Researcher: The target is Protein arsC: MSEKPSVLFVCVHNAGRSQMAAAWLAHLAGDRIEVRSAGSAPADQVNPAAVMAMREAGIDITAETPKVLTIDAVKASDVCITMGCGDTCPVFPGKRYIDWPLEDPSGRDIEAVRPIRDEIKKLVENLIEEIAPTNPKRTV

The starting antibody Fv is: VH: QVQLVQSGAEVKKPGASVKVSCKASGYTSLHSEVHWVRQAPGQGLEWMGYIHLGNGRAKYNEKFKGKATMTSDTSASTAYMELSSLRSDDTAVYYCARQTFRDSSRLYWGQGTTVTVSS VL: DIVMTQSPSTLSASVGDRVTITCKASQSVFGILAWYQQKPGKAPKLLISDATTLQSGVPSRFSGSGSGTEFTLTISSLQPDDFATYFCQQIGPSRWTFGQGTKLEIK

Here is the predicted structure of the unmutated complex.
Amino acid sequence: MSEKPSVLFVCVHNAGRSQMAAAWLAHLAGDRIEVRSAGSAPADQVNPAAVMAMREAGIDITAETPKVLTIDAVKASDVCITMGCGDTCPVFPGKRYIDWPLEDPSGRDIEAVRPIRDEIKKLVENLIEEIAPTNPKRTV
Amino acid sequence: QVQLVQSGAEVKKPGASVKVSCKASGYTSLHSEVHWVRQAPGQGLEWMGYIHLGNGRAKYNEKFKGKATMTSDTSASTAYMELSSLRSDDTAVYYCARQTFRDSSRLYWGQGTTVTVSS
Amino acid sequence: DIVMTQSPSTLSASVGDRVTITCKASQSVFGILAWYQQKPGKAPKLLISDATTLQSGVPSRFSGSGSGTEFTLTISSLQPDDFATYFCQQIGPSRWTFGQGTKLEIK
């Protein structure tokens, strides 16, 4: 494993779930974890409702652009987290894969997106404790 | 060491429902998944779906949507799988299996629960 | 979805024989493939993870090989305890897929 753990978040469009997850992880873990996100079929822009929802939490993602998932991005990451893209993510030996079953925020208003944002925060907090804990002793 | 203990064997009539439990002992991560696997008599293993313990959401094999409902009670360290509208071809052993990351090296199995559906 | 196809379905062999069981995937699998042993009335027991990694407490006569779409479980010298059913499993990002199983019987 590299000196700094690395995480790749993947959803279909890289406009909602994976963007919010990447933003939460970068905000909460700072320099302790390298963060990437991508989509199997990226949208033209980040979901405006996701931008608004993250801004309510004090996090600005307006500079983010949806990116296509590449084999190189998967190979460069220690942990790959799928967020509803099914079997579209390449699977390689020695990588850790997690699926987070989350609702799709596409086409949803801010009221529907807020609970998804908050659910992702909790999952990200738990992830940080698993891969970059303050106490390195963990149960198997 | 994680141990998974499942509820006991059930005999049910067609049309009934059954709820199988899977209790973990030892440490459980909130990133843990509890998967359910069916094995009909003389048949192979068939993945039914899983529940993610961190958010309580389940993902189902399409074949079992509407048949199986997966839930969890994290305070009791227990996952549940309920089968509705039982038919004789639901007769099988049902296993739970737990892992934290999707790699094969940290996968723990319960002992299995036999569900028999007969009139 | 990835389909895992095992061969043979049934294998008859004697103590001391070398046996191989093959698992073919419908799409490339990059080593997240496991082999299990199952005895009647018992849960599957993990033998091999990541196509080739022998699990702790599993005898060294078991080995796994292969990559891409074809994987092999080999038992170099059968022992009486090895007569069981063997399954391959692929762990994908969204689901699990099992081979249909190979029953290894005493000849």

Modeller: All structures and effects on binding here are a prediction model's presumably reasonable guesses, not measurements.

Researcher: Numbering sequentially along each chain, heavy (HC) and light (LC), the first step puts phenylalanine in place of HC His31. What happens?

Modeller: The histidine rests against the target's Trp100, Asn126 and Leu127, hydrogen bonding to the backbone of the last two. The predicted effect is positive, and the mutation is kept. Phenylalanine gives up those bonds and meets Ile98, Trp100, Leu127 and Glu130, suggesting that this largely hydrophobic target patch prefers a nonpolar ring.

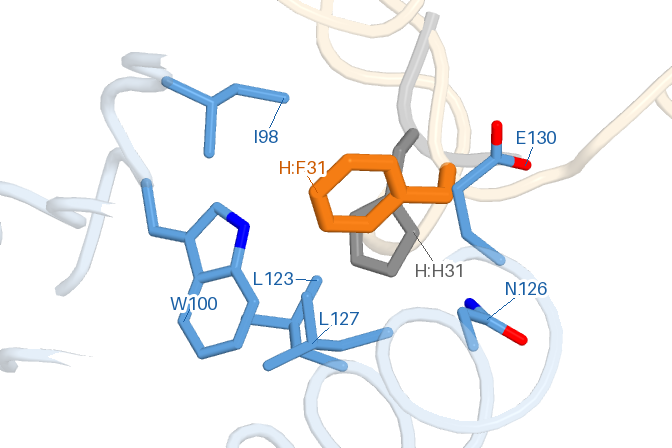
Phenylalanine (orange) in place of HC His31 (gray), with target residues including Ile98, Trp100 and Leu127 in blue. Dashes in these pictures mark polar contacts in a single prediction; some don't hold up in repeat predictions, and the text doesn't count them.

Researcher: And glutamine in place of HC Glu33?

Modeller: The glutamate lies against target Ile98. Predicted affinity rises, so glutamine joins the working design. It keeps that contact and hydrogen bonds to the backbone of target Asp99. A neutral amide that can donate a hydrogen bond probably suits this acidic neighbour better.

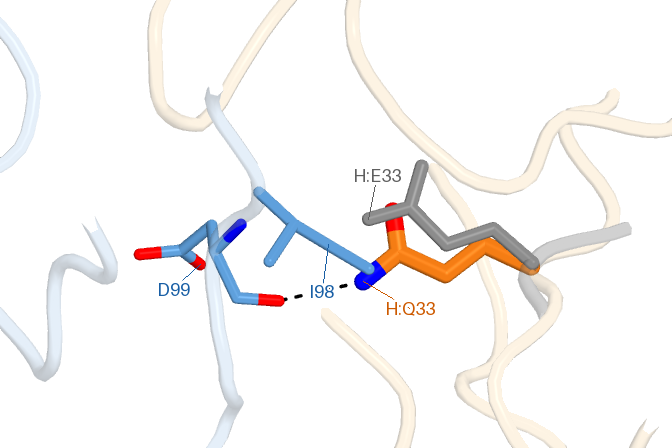
Glutamine in place of HC Glu33, beside target Ile98 and Asp99.

Researcher: What about glutamine in place of HC Asn55?

Modeller: The asparagine bonds to the target's Glu119 and Pro101 backbone, and touches Leu123. There is a large predicted loss, so asparagine stays. Glutamine makes the same bonds, though HC His52 loses contact with target Pro101. The extra length may displace the loop, but the contacts hardly explain so large a drop.

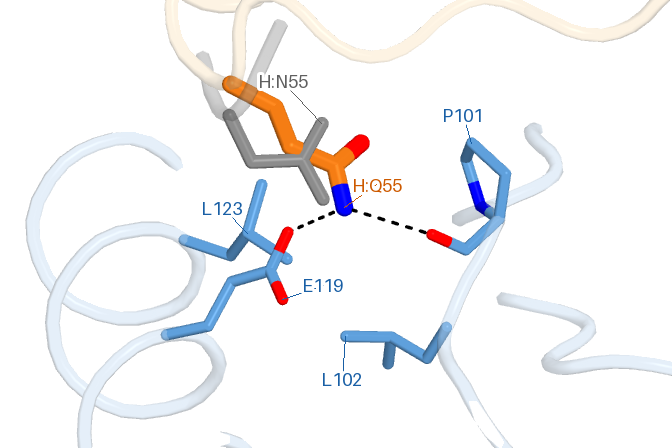
Glutamine in place of HC Asn55, with target Pro101, Glu119 and Leu123.

Researcher: How does isoleucine in place of HC Gly54 fare?

Modeller: The glycine only grazes target Leu123 and Asn126. Predicted affinity falls sharply, and the mutation is dropped. Isoleucine presses on both helix residues, but HC Asn55 loses its bond to target Pro101, and HC Phe31 loses target Glu130. The branched bulk probably pushes its neighbours out of position.

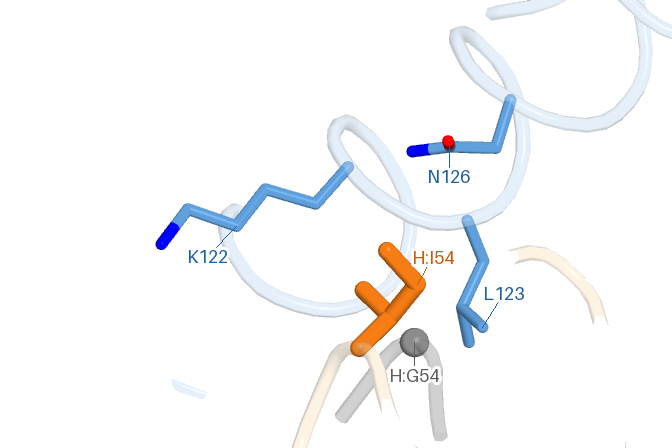
Isoleucine in place of HC Gly54, near target Lys122, Leu123 and Asn126.

Researcher: What does histidine in place of LC Ile91 do?

Modeller: The isoleucine has no lasting contact with the target. This step brings a predicted gain and is carried forward. Histidine hydrogen bonds to target Tyr97, as HC Gln99 now does, and HC Phe101 gains a backbone bond to target Arg96. A polar ring seems to help organize bonding along this strand.

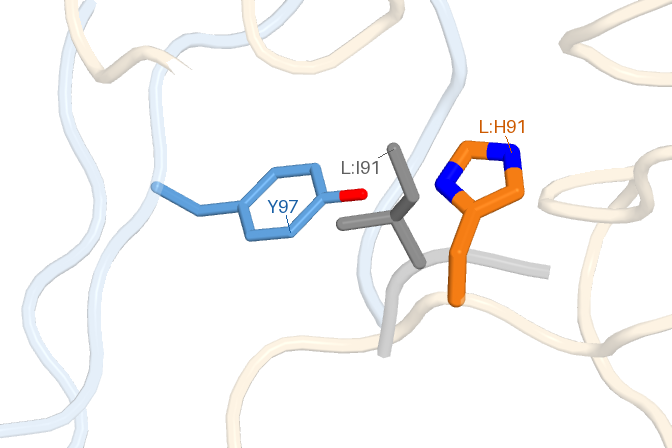
Histidine in place of LC Ile91, with target Tyr97.

Researcher: And valine in place of HC His52?

Modeller: The histidine spans target Ile98, Trp100 and Pro101. The variant is predicted to bind far worse and is set aside. Valine reaches only Pro101, and HC Asn55 loses both its hydrogen bonds to the target. Valine is probably too short for this space.

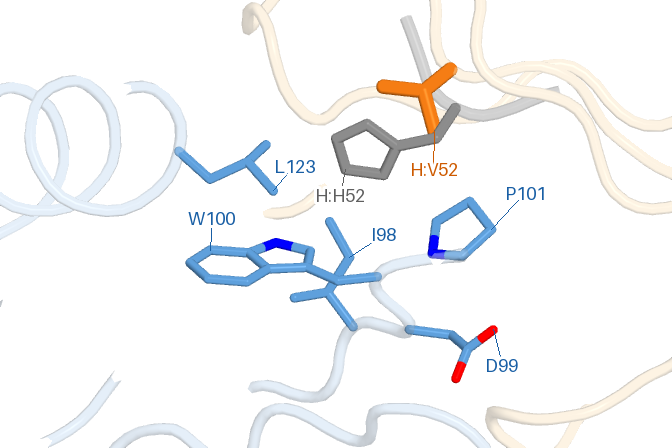
Valine in place of HC His52, with target Ile98, Trp100 and Pro101.

Researcher: What about alanine in place of HC Gly54?

Modeller: The glycine still just brushes target Leu123 and Asn126. Predicted binding is about the same, so the working design keeps glycine. Alanine touches them just as lightly. There is apparently room for a methyl group, though not for isoleucine.

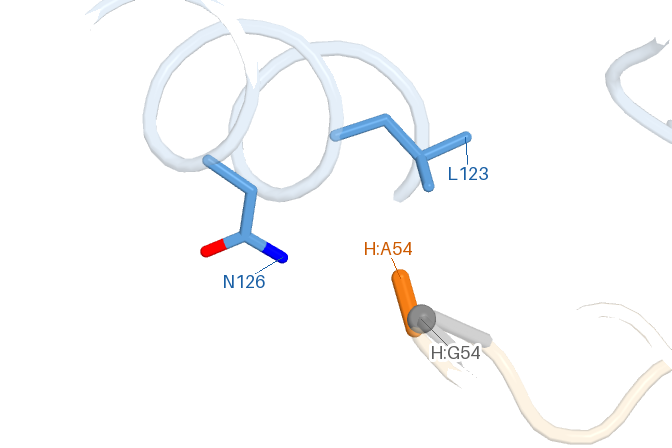
Alanine in place of HC Gly54, near target Leu123 and Asn126.

Researcher: What happens with arginine in place of HC Phe31 plus valine in place of HC Phe101?

Modeller: Both rings touch target Ile98 and Leu127. The first also reaches the target's Ile81, Trp100 and Asn126, and the second its Val79, Arg96, Tyr97, Glu130 and Ile131. The predicted effect is strongly negative, and both rings stay. The variant cannot be placed reliably on the target. Adding charge and removing bulk could each spoil this hydrophobic patch, but their shares cannot be separated.

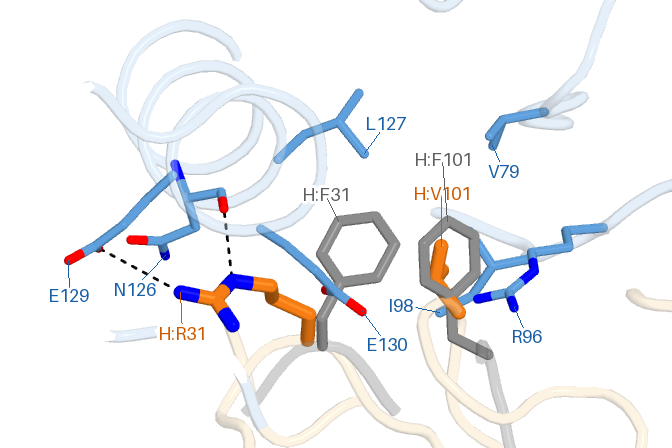
Arginine in place of HC Phe31 and valine in place of HC Phe101, with target Val79, Ile98 and Leu127.

Researcher: How about tyrosine in place of LC Arg95?

Modeller: The arginine has only a glancing contact with target Asp87. Predicted affinity falls, so arginine remains. Tyrosine settles against that aspartate, but HC Phe101 loses its bond to target Arg96, and both it and HC Ser104 lose packing against target Tyr97. The ring may shift the heavy-chain loop, or the positive charge may be missed.

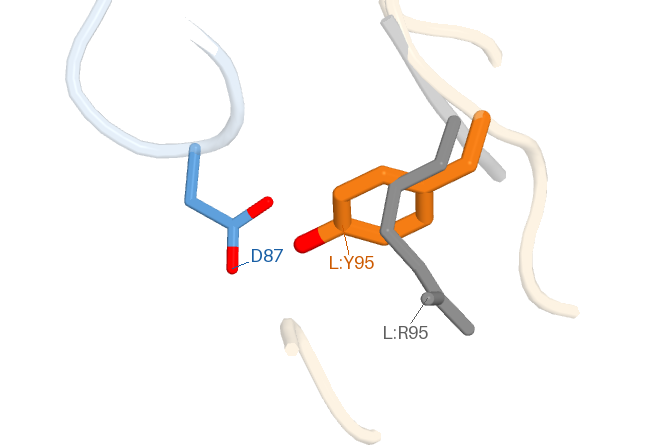
Tyrosine in place of LC Arg95, beside target Asp87.

Researcher: And asparagine in place of HC Tyr50?

Modeller: The tyrosine hydrogen bonds to target Asp99 and lies against it and Pro101. The predicted loss is large, and tyrosine is retained. Asparagine makes no consistent target contact, presumably because it lacks the ring's reach and surface.

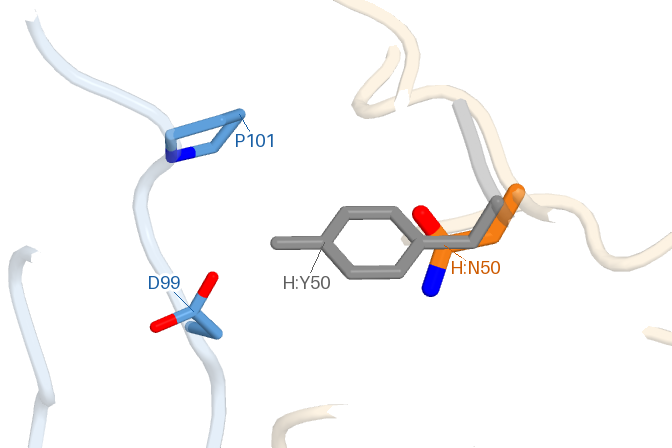
Asparagine in place of HC Tyr50, with target Asp99 and Pro101.

Researcher: What does serine in place of HC Arg102 do?

Modeller: The arginine skims target Arg96 and Glu130. Predicted affinity is essentially unchanged, and the working design stands. Serine faintly touches only the target's Arg96, suggesting that the long side chain contributes little here.

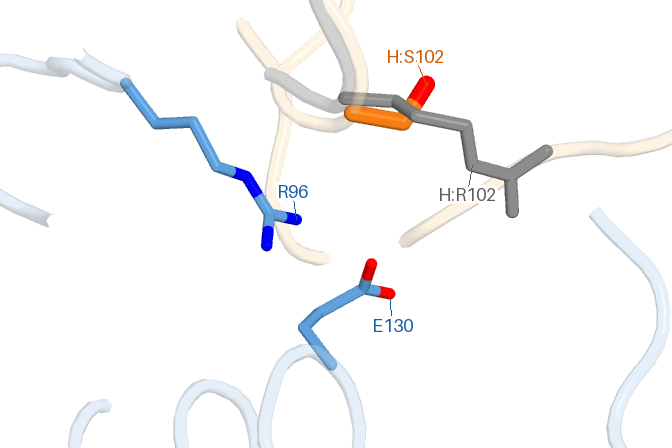
Serine in place of HC Arg102, near target Arg96 and Glu130.

Researcher: What about leucine in place of HC His52 together with alanine in place of HC Gly54?

Modeller: The histidine covers target Ile98, Trp100 and Pro101, while the glycine scarcely meets target Leu123 and Asn126. The pair is predicted to bind better, and both are kept. Each retains its position's contacts, and HC Phe31 trades target Ile81 for Leu123. Since alanine alone makes little difference, leucine probably drives the gain, offering a nonpolar side chain with the reach that valine lacks.

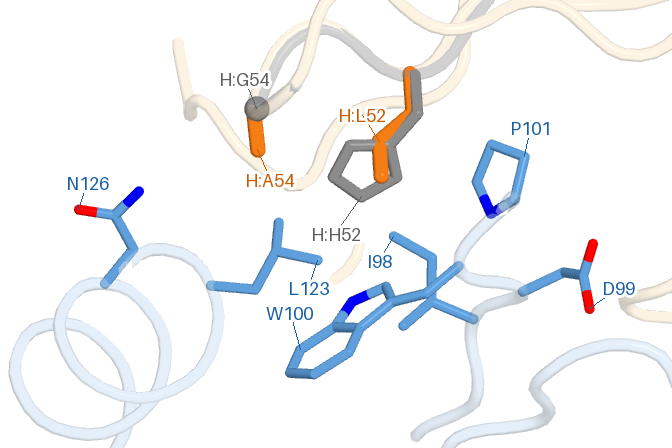
Leucine in place of HC His52 and alanine in place of HC Gly54, with target Ile98, Trp100, Pro101 and Leu123.

Researcher: And valine in place of HC Leu52 with asparagine in place of HC Arg57?

Modeller: The leucine sits on target Ile98, Trp100 and Pro101. The arginine touches target Pro101 and forms a salt bridge with Glu119. Predicted affinity falls steeply, so neither mutation is adopted. No trustworthy arrangement of the complex emerges. Valine's earlier showing makes it a suspect, and the cost of removing the salt bridge is not isolated.

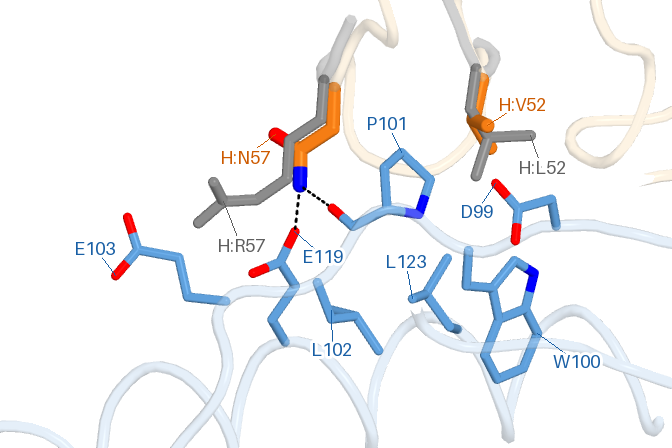
Valine in place of HC Leu52 and asparagine in place of HC Arg57, with target Trp100, Pro101 and Glu119.

Researcher: What comes of tyrosine in place of both HC Arg102 and LC Val29?

Modeller: The arginine lightly touches target Arg96, and the valine grazes target Val91. The predicted effect is negative, leaving the working design unchanged. HC Tyr102 leans on target Arg96 and bonds to Glu130, while LC Tyr29 finds no regular target partner. HC Gln99 and HC Phe101 lose their bonds to the target strand, which may outweigh the new contacts. Either mutation could be responsible.

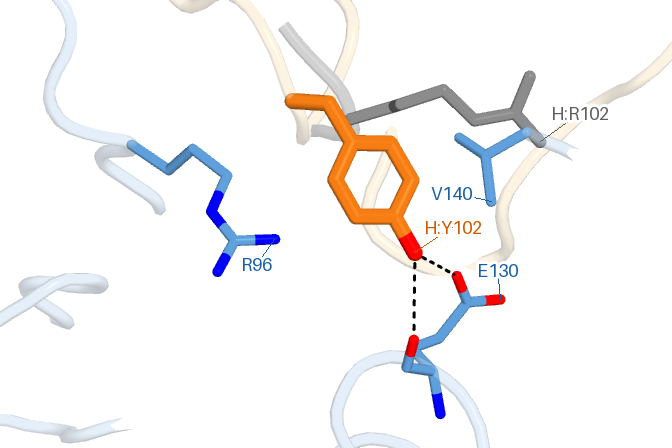
Tyrosine in place of HC Arg102, with target Arg96 and Glu130.

Researcher: Which design is best overall?

Modeller: The one carrying HC Phe31, Gln33, Leu52 and Ala54 with LC His91, which is predicted to bind far better than the start: VH: QVQLVQSGAEVKKPGASVKVSCKASGYTSLFSQVHWVRQAPGQGLEWMGYILLANGRAKYNEKFKGKATMTSDTSASTAYMELSSLRSDDTAVYYCARQTFRDSSRLYWGQGTTVTVSS VL: DIVMTQSPSTLSASVGDRVTITCKASQSVFGILAWYQQKPGKAPKLLISDATTLQSGVPSRFSGSGSGTEFTLTISSLQPDDFATYFCQQHGPSRWTFGQGTKLEIK

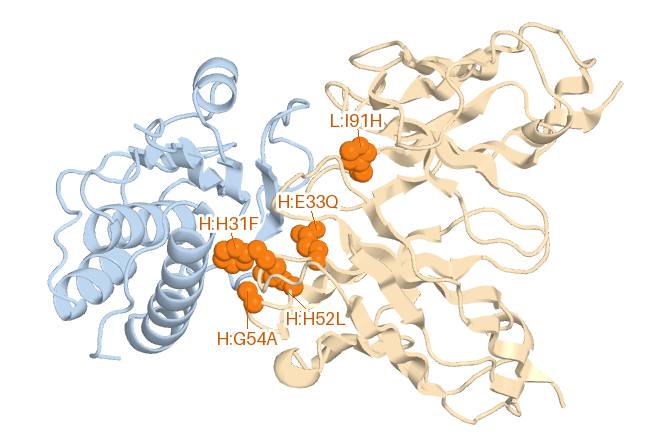
The final complex, with the target pale blue, the binder pale orange and the changed side chains as orange spheres.

Researcher: What does this target want from a binder?

Modeller: The predictions favor nonpolar cover over the target's Ile98, Trp100, Pro101 and Leu127, supplied by phenylalanines at HC 31 and 101 and leucine at HC 52. They also favor hydrogen bonding along the target strand, from LC His91 to Tyr97 and from HC Gln33 and HC Tyr50 to Asp99. Near target Glu119, the preferred design keeps the short amide of HC Asn55 and the charge of HC Arg57.

They argue against short side chains at HC 50 and 52, a longer amide at HC 55, branched bulk at HC 54 and tyrosine at LC 95. Extra contact at the margins does not appear to pay when it disturbs these central interactions.